# Fitting a minibinder to the loops of a metallo-hydrolase

The target, a putative bacterial metallo-hydrolase, presents loops rich in glycine and proline, with hydrophobic and charged side chains close by. The chemical problem is to cover this uneven surface without burying polar groups that have no partner. All structures and binding effects here are calculated, and only experiments could confirm them.

Target sequence: MNLHILPSGPIQTIGYLLTEPSRGEAVLIDAPGDILERIEPILTKEGCRLNELWLTHGHWDHTQDAAKVVRATDAQVRAHRDDQRLIETPETMARFLGPGMTLEPVKVDLWMNQGDRFEMLGEPVEVRHVPGHCPGNILFYFPRLRAAFVGDALFNGSVGRTDLPGGSFEVLERSIREQIYTLPEDTQVYPGHGSATTVGDEKAGNPYVAGL

Starting 93-residue minibinder: MSRRPIAVIELGGERIVIYATPENRRLLEYYRRLARRAGVSLSEVFEFYARYFHGPTFPAPSPSSPRRERRRYRRRFRRYLRMLRRRFRLRLS

Modelled complex:
């Protein structure tokens, strides 16, 4: 299995492409601007098709090219229903978007819930609901790989902003403590922006939400 | 030397110099595409996204930050959004 870390779009939101060449399978986690042009040559070189697109949450920078990706690949989409409005009817947020931004609706095929478990790429996956940055932020946890893709809940040395509509620091703090800091401490944390970190490092030293 | 800028952008009375790196070139070209599509200047696009980035965009105010500072952060950000929305409304309508 290969992990491709692809910061893209106007605010360098990270698309994560997971490929398993031995199975010909791949998953994309979030779809920032220009992500399709970056993943297509990788998929071709590794002999993989894109099976699924996983959306950590519905903010525009994580969903910007999701419709374009689905059109090109027929990938099934996973997301949390609490961000349904942002994902499936993004025109309601058009007045908050930057210049030149175009947003297309994306249909979600599989609505995720807290505690959902499934298999992908030959690996078990667990979903946890981690609201506070927005209502529908979810993480995707690979227990055998010790890797969690957390969207904008937790960053290396920071946390997601909570001052946008649907945000709450009190909710985010609880979500981080109950859903992220309860993962094994050696778990790699892959955020929606910036560099990776670990559960243990953030529990010990995050200036916004410390563990103990 | 890599001190040659590929762009100089003015934001709030400050000059932001952008130096050549592959990532900076890609980001700058993306901003140029947005500006062309929206019919606005590069500085207007950069002001929206650079201020969105360079303000307290990714770190939320700490729980230990004074309430006054948390309120000021929210008010400042809303002010920038209102200013940019008025410009886009005129050009998009």
């Amino acid at each position: 299995m290969n992990l491709h870390i692809l910061p893209s779009g106007p605010i360098q939101t990270i698309g994560y492409l997971l490929t398993e060449p031995s199975r010909g399978e791949a998953v994309l986690i979030d779809a920032p601007g220009d992500i399709l042009e970056r993943i297509e040559p990788i998929l071709t070189k590794e002999g993989c098709r894109l099976n699924e697109l996983w959306l950590t949450h519905g903010h525009w920078d994580h969903t910007q090219d999701a419709a374009k990706v689905v059109r090109a690949t027929d990938a099934q989409v996973r997301a949390h229903r609490d961000d349904q409005r942002l994902i499936e009817t993004p025109e309601t947020m058009a007045r908050f978007l930057g210049p030149g931004m175009t947003l297309e609706p994306v249909k979600v095929d599989l609505w995720m819930n807290q505690g959902d478990r499934f298999e992908m790429l030959g690996e078990p996956v667990e979903v946890r609901h981690v609201p506070g940055h927005c209502p529908g932020n979810i993480l995707f946890y690979f227990p055998r790989l010790r890797a969690a893709f957390v969207g904008d809940a937790l960053f290396n040395g920071s946390v997601g902003r909570t001052d946008l509509p649907g945000g709450s620091f009190e909710v985010l703090e609880r979500s981080i403590r109950e859903q992220i800091y309860t993962l094994p401490e050696d778990t790699q944390v892959y955020p929606g922006h910036g560099s990776a970190t670990t559960v243990g490092d953030e529990k010990a030293g995050n200036p916004y939400v410390a563990g103990l | 030397m890599s001190r040659r800028p590929i762009a100089v952008i003015e934001l709030g009375g400050e000059r932001i110099v952008i130096y050549a790196t592959p990532e900076n070139r890609r980001l700058l070209e993306y901003y140029r595409r947005l500006a062309r599509r929206a019919g606005v200047s590069l500085s207007e696009v950069f002001e929206f996204y650079a201020r969105y980035f360079h303000g307290p965009t990714f770190p939320a105010p700490s729980p230990s930050s004074p309430r006054r500072e948390r309120r000021r952060y929210r008010r400042r950000f809303r002010r920038y959004l209102r200013m940019l929305r008025r410009r886009f409304r005129l050009r998009l309508s």

The starting design has no reliably predicted binding mode. Each variant is compared with the baseline, the best design so far. Mutations are always in the binder.

## Helix 1 and neighbouring segments

Variant 1 combines L to V at position 34, A to I at 38 and F to S at 88. It is predicted to bind more weakly than the baseline. Two helix 1 residues become β-branched and a loop residue loses its ring, but neither design docks convincingly, so contacts offer no explanation.

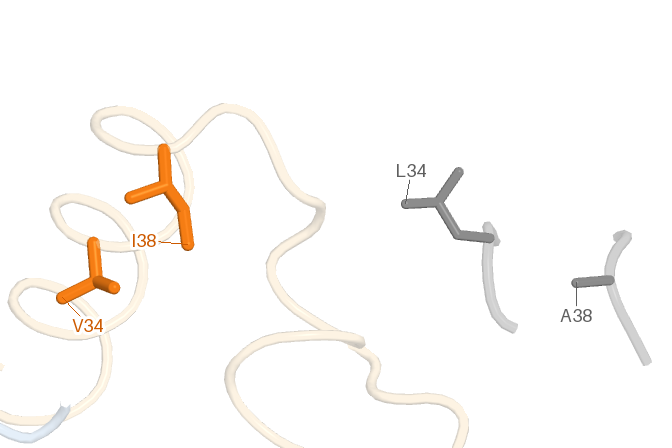
L to V at 34 and A to I at 38, with no target residue close enough to draw; close-ups show old side chains in gray, new ones in orange and target residues in blue. Dashes in these pictures mark polar contacts in a single prediction; only those that persist from model to model count as bonds in the text.

Variant 2, with Y to F at position 31 and P to V at 59, is a weaker binder in the model. Helix 1 loses a hydroxyl and a loop loses a rigid proline, again with no dependable interface to interpret.

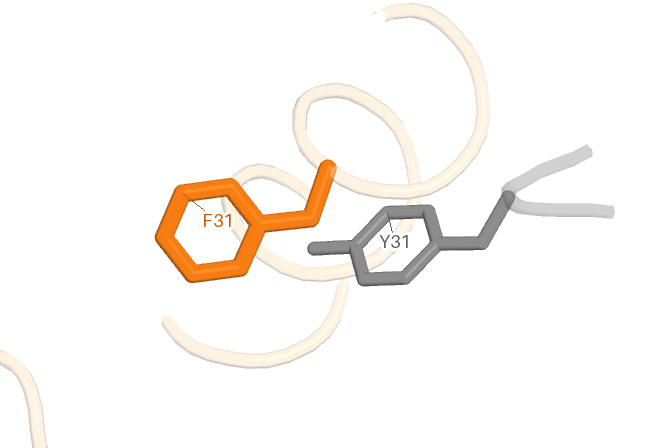
Y to F at 31, with no target residue close enough to draw.

If Y to W at position 30 and R to Y at 87 were made (variant 3), binding would probably improve. A defined interface appears. On helix 1, W30 lies against target G9, P10, G33, D34 and Q64 and hydrogen-bonds to D34, while Y87 on helix 3 grazes target Q12. A flat ring plausibly suits the exposed backbone around glycines, though neither mutation is tested alone. Both carry forward.

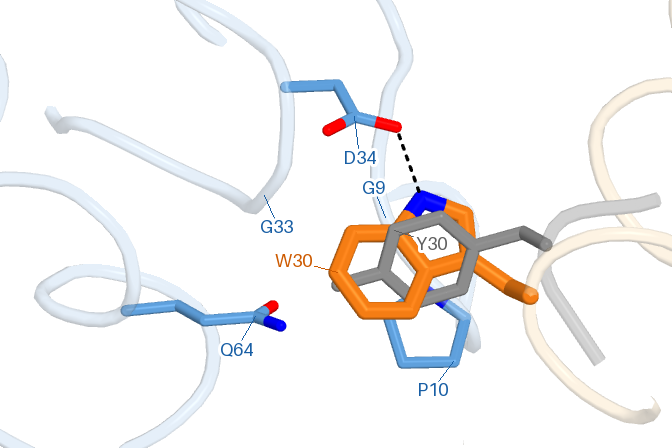
Y to W at 30, with target G9, P10, G33, D34 and Q64.

The computed effect of W to Y at position 30 with M to F at 83 (variant 4) is a reduction in binding. M83 on helix 3 has no stable contact to lose, so the smaller ring at 30 is a tempting suspect. However, the docking becomes uncertain and cannot separate the two.

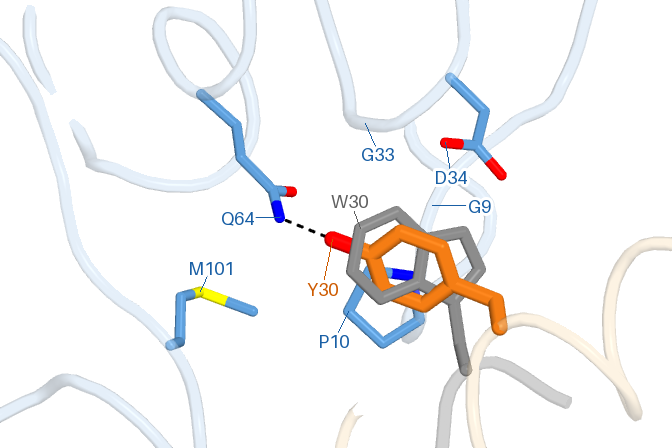
W to Y at 30, with target G9, P10, D34 and Q64.

## Helices 1 and 2

Variant 5 makes R to L at position 37 and F to L at 88. It is expected to bind much more weakly. Baseline R37 touches target G100 and hydrogen-bonds to its backbone, which a leucine side chain cannot do. F88 has no lasting target contact, but could matter to the fold.

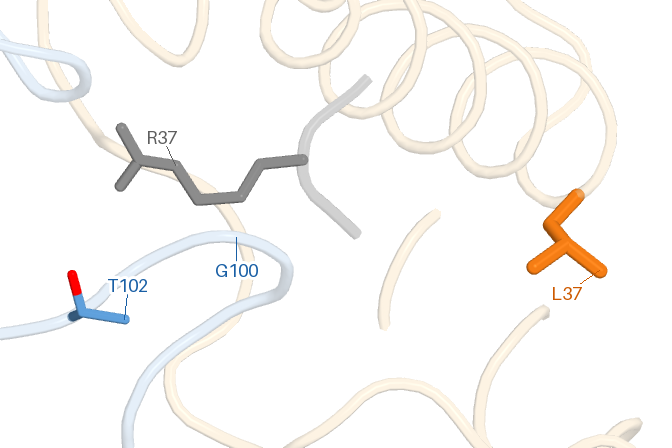
R to L at 37, with target G100 and T102.

Variant 6, with Y to W at position 49 and H to S at 54, is a far weaker binder by prediction. On helix 2, Y49 nestles among target P10, I11, W60, G98, P99 and M101, hydrogen-bonding to the backbone of G98 and P99, while H54 makes no steady contact. Tryptophan may be too bulky for this space, and it lacks the hydroxyl.

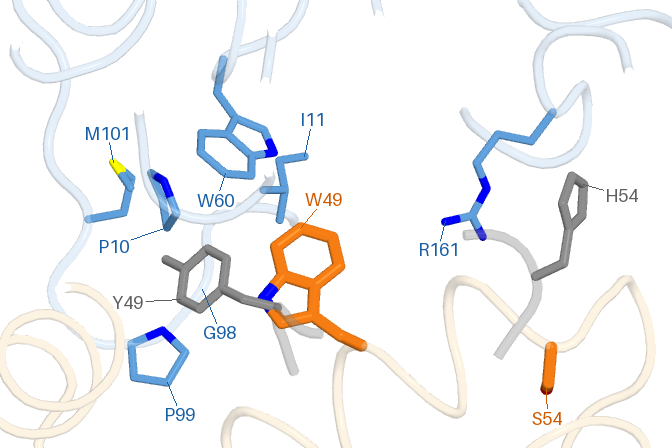
Y to W at 49 and H to S at 54, with target P10, I11, W60, G98, P99 and R161.

With W to H at position 30 and R to L at 37 (variant 7), binding would probably be severely compromised. Histidine offers less surface to the target's G9–P10 loop. Leucine at 37 is shared with variant 5, however, so the histidine's own cost is unknown.

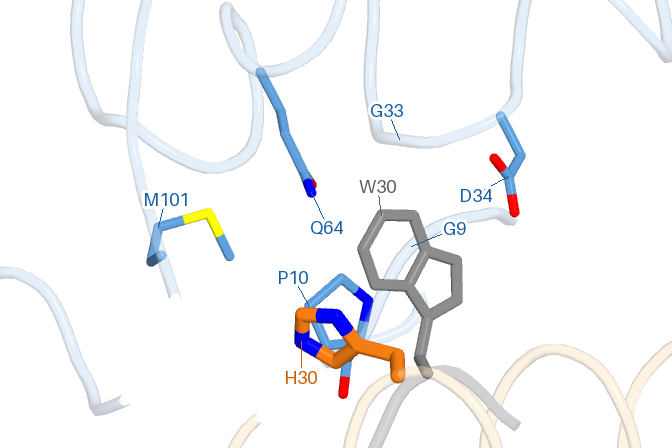
W to H at 30, with target G9, P10, D34 and Q64.

The predicted effect of R to K at position 33 and F to Y at 53 (variant 8) is weaker binding. Baseline R33 forms a salt bridge with target D34, and F53 rests on target I11. Lysine keeps the charge but may reproduce the geometry poorly, and tyrosine may push a hydroxyl into a hydrophobic contact.

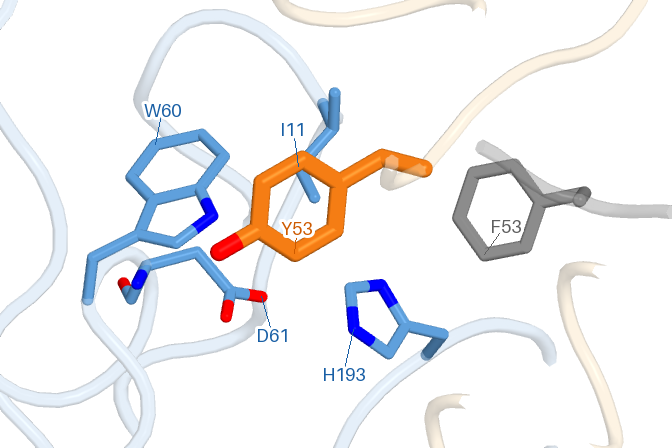
F to Y at 53, with target I11, W60, D61 and H193.

Variant 9 pairs W to Y at position 30 with H to F at 54. It is modelled to bind about as strongly as the baseline and is not kept. Y30 covers target G9, P10, G33 and D34, hydrogen-bonding to Q64 instead of D34, while position 54 stays uninvolved. Binder R26 gains contact with target R38, but binder L34 leaves target P10 and M101. Tyrosine can evidently serve at 30, so ring size alone does not explain variant 4.

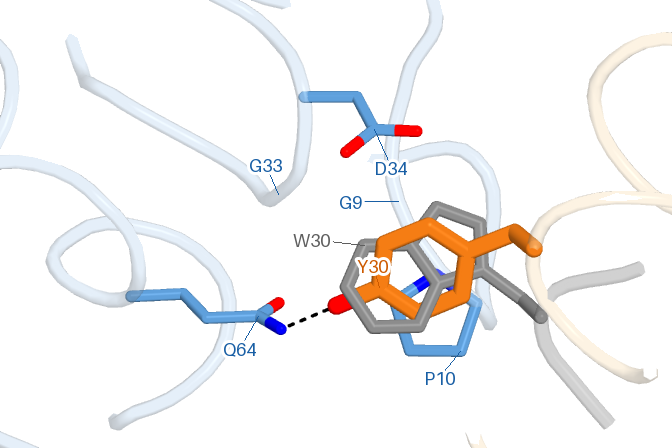
W to Y at 30, with target G9, P10, G33, D34 and Q64.

Variant 10, with R to Y at position 37, Y to W at 52 and F to Y at 53, is computed to be a much weaker binder. It replaces the arginine that reaches target G100 and enlarges two rings that lie on target I11. Crowding is plausible, but no trustworthy complex remains to show it.

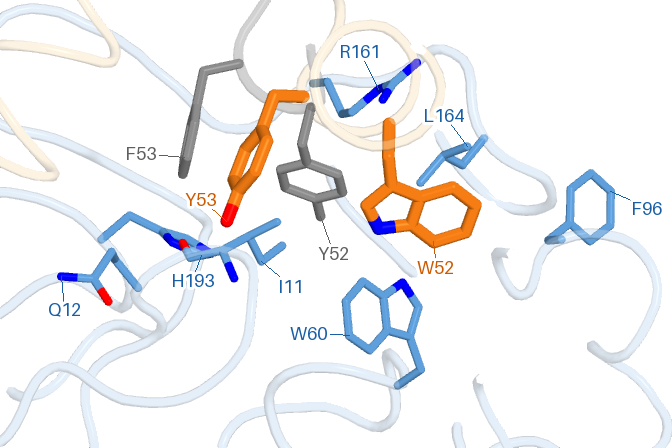
Y to W at 52 and F to Y at 53, with target I11, W60, F96 and R161.

If Y to F at position 31 and F to Y at 48 were made (variant 11), predicted binding would fall sharply. The first removes the hydroxyl from a residue that hydrogen-bonds to the backbone of target P10. The second adds one to a ring covering target L97, G98 and P99. These similar side chains may be less interchangeable than they look.

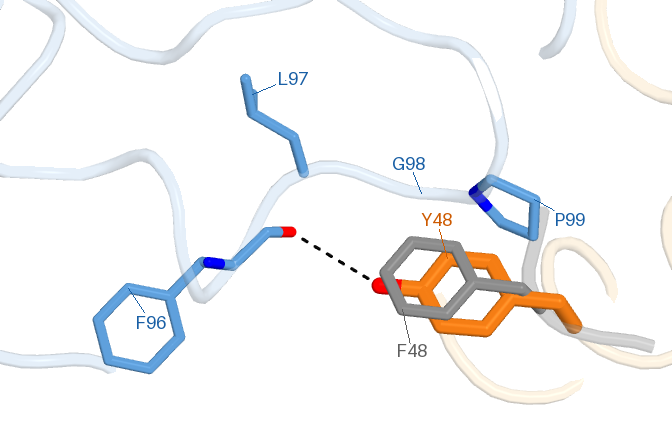
F to Y at 48, with target F96, L97, G98 and P99.

The modelled effect of R to Q at position 26, L to S at 27 and A to H at 38 (variant 12) is a large reduction in binding. Glutamine removes a positive charge near target R38, which should be welcome. But serine gives up the hydrophobic surface that L27 sets against target P10, and histidine may not fit where alanine meets target P99.

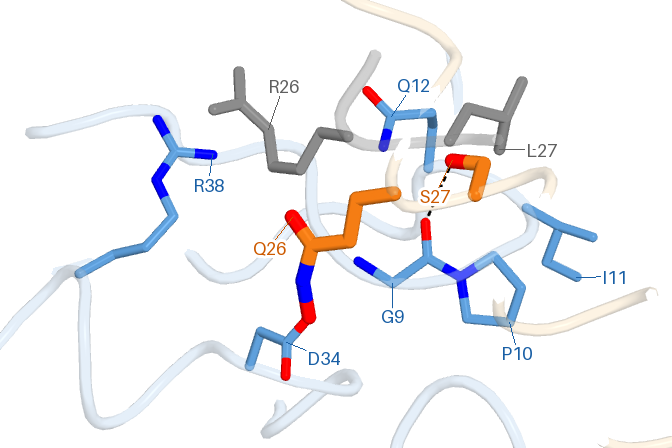
L to S at 27 and R to Q at 26, with target P10, Q12 and R38.

## The three helices and their loops

Variant 13 combines N to G at position 24, W to Y at 30 and M to F at 83. It is predicted to bind much more strongly, and all three carry forward. The binder shifts on the target. Y30 retains the packing on G9, P10, G33 and D34 and hydrogen-bonds to Q64, while F83 now reaches target I11 and Q12. Binder F48 and Y52 both gain target F96, although some contacts with target P10 and P99 disappear.

Only G24 distinguishes this from variant 4, so it makes the difference in this background. Position 24 has no stable target contact before or after. Glycine may let its loop adopt a shape that seats the helices better.

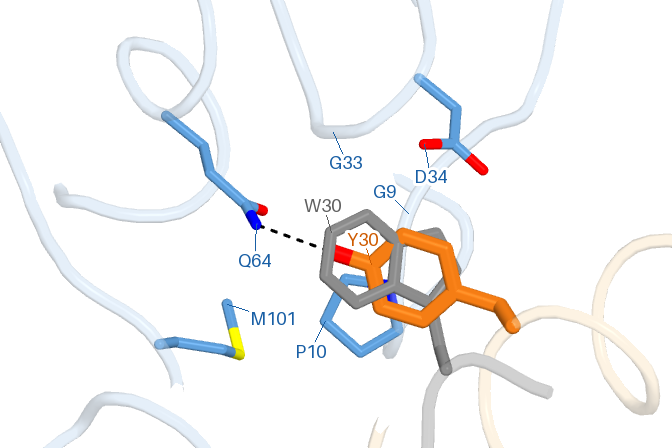
W to Y at 30, with target G9, P10, D34, Q64 and M101.

Variant 14, with R to Y at position 33, F to S at 48 and F to I at 83, is expected to be a far weaker binder. It removes the charge paired with target D34, the ring spanning target F96 to P99, and the ring on target I11 and Q12. Any of these could account for the decline.

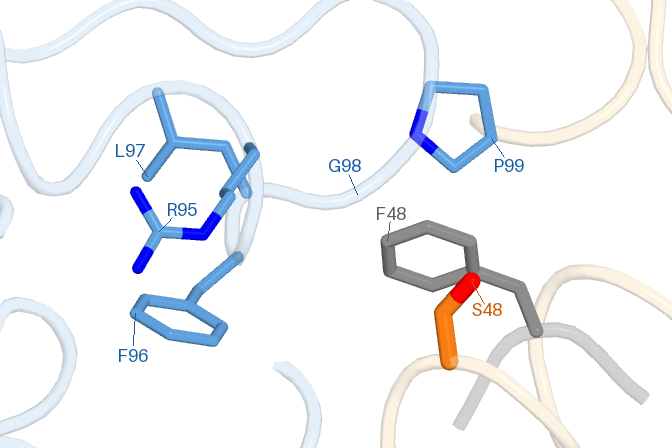
F to S at 48, with target R95, F96, L97, G98 and P99.

Making L to Y at position 27, A to V at 38 and F to L at 83 (variant 15) would probably damage binding badly. Larger side chains may crowd target P10 and Q12 at 27, and target P99 at 38. Leucine at 83 offers less surface to target I11 and Q12.

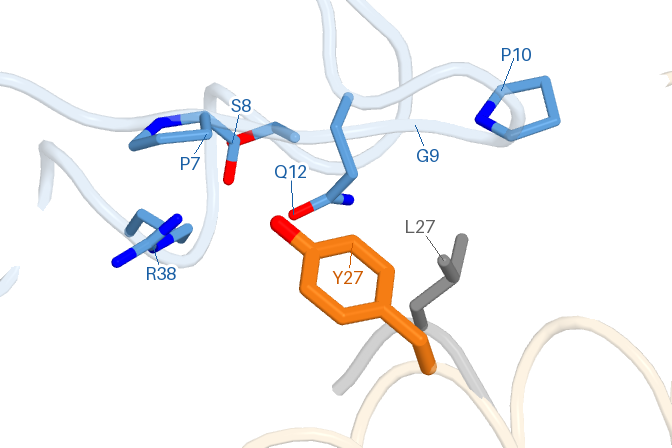
L to Y at 27, with target G9, P10, Q12 and R38.

The computed effect of A to P at position 20 and H to L at 54 (variant 16) is an improvement, and both are kept. H54 only brushes target R161, and neither new residue holds a target contact. Binder R79 gains a hydrogen bond to target S158, while R37 loses its bond to target G100 and F48 leaves target P99. These contacts do not clearly explain the gain, which may come from a stiffer loop or steadier helix 2.

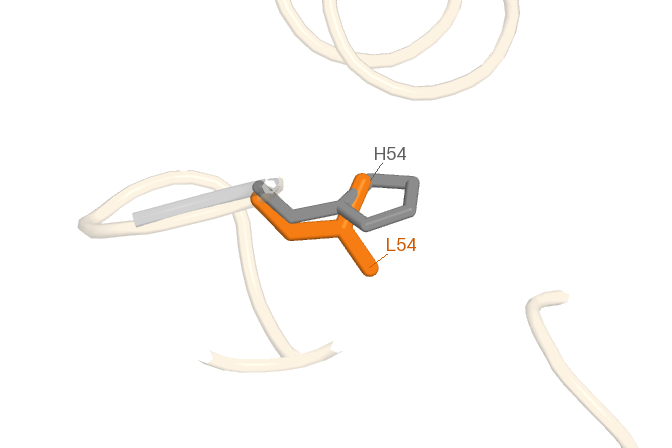
H to L at 54, with no target residue close enough to draw.

Variant 17 makes L to H at position 27 and F to T at 48. It is predicted to bind far more weakly. H27 stays on target P10 and Q12 and adds a hydrogen bond to Q12. T48, however, touches only target P99, where phenylalanine covers F96, L97 and G98, and binder L34 loses target M101. The lost hydrophobic cover probably outweighs the new bond.

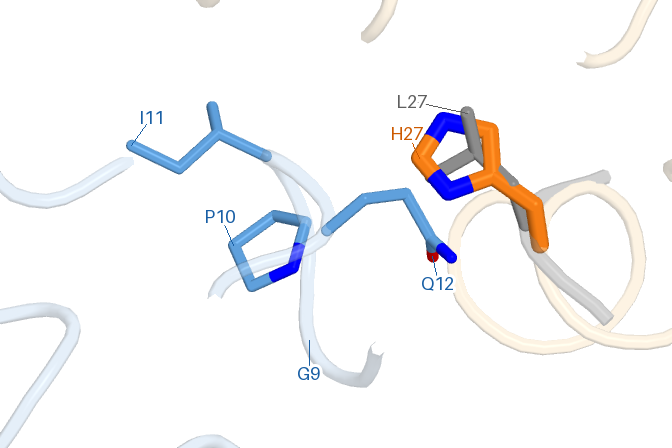
L to H at 27, with target G9, P10, I11 and Q12.

## The interface as a whole

Variant 16 is the best design, with a confidently modelled interface and much stronger predicted binding than the start. It carries P20, G24, L54, F83 and Y87, with position 30 back at its original tyrosine.

Final sequence: MSRRPIAVIELGGERIVIYPTPEGRRLLEYYRRLARRAGVSLSEVFEFYARYFLGPTFPAPSPSSPRRERRRYRRRFRRYLRFLRRYFRLRLS

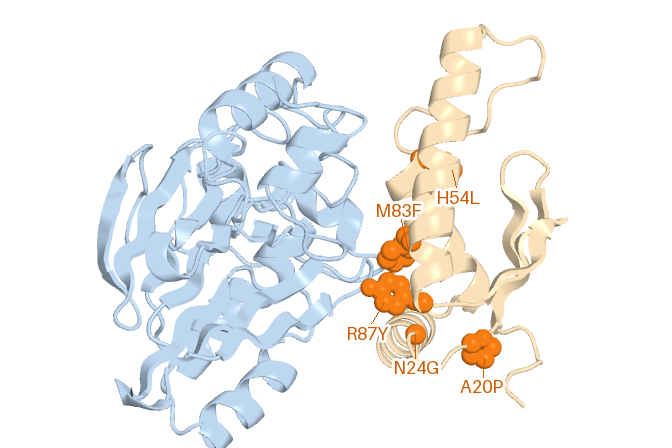
The final complex, with the target pale blue, the binder pale orange and side chains that differ from the start as orange spheres.

The predictions favor hydrophobic and aromatic cover around the target's G9–Q12 loop. Binder L27 meets P10, and Y30 and Y31 combine ring packing with hydrogen bonds to Q64 and the P10 backbone. Y52, F53 and F83 gather around target I11, with Y87 on Q12. The target's F96–M101 segment takes phenylalanine at binder position 48, tyrosine at 49, leucine at 34 and a small alanine at 38.

Among polar contacts, the models favor binder R33 against target D34, R76 against D163 and R79 beside S158. Glycine at binder position 24 helps without touching the target.

Because the mutations come in groups, cautions about single positions are inferences. The predictions argue against small polar residues at 48, aliphatic replacements for F83, extra bulk at 38, 49, 52 or 53, and polar substitutes for L27, even one that adds a hydrogen bond.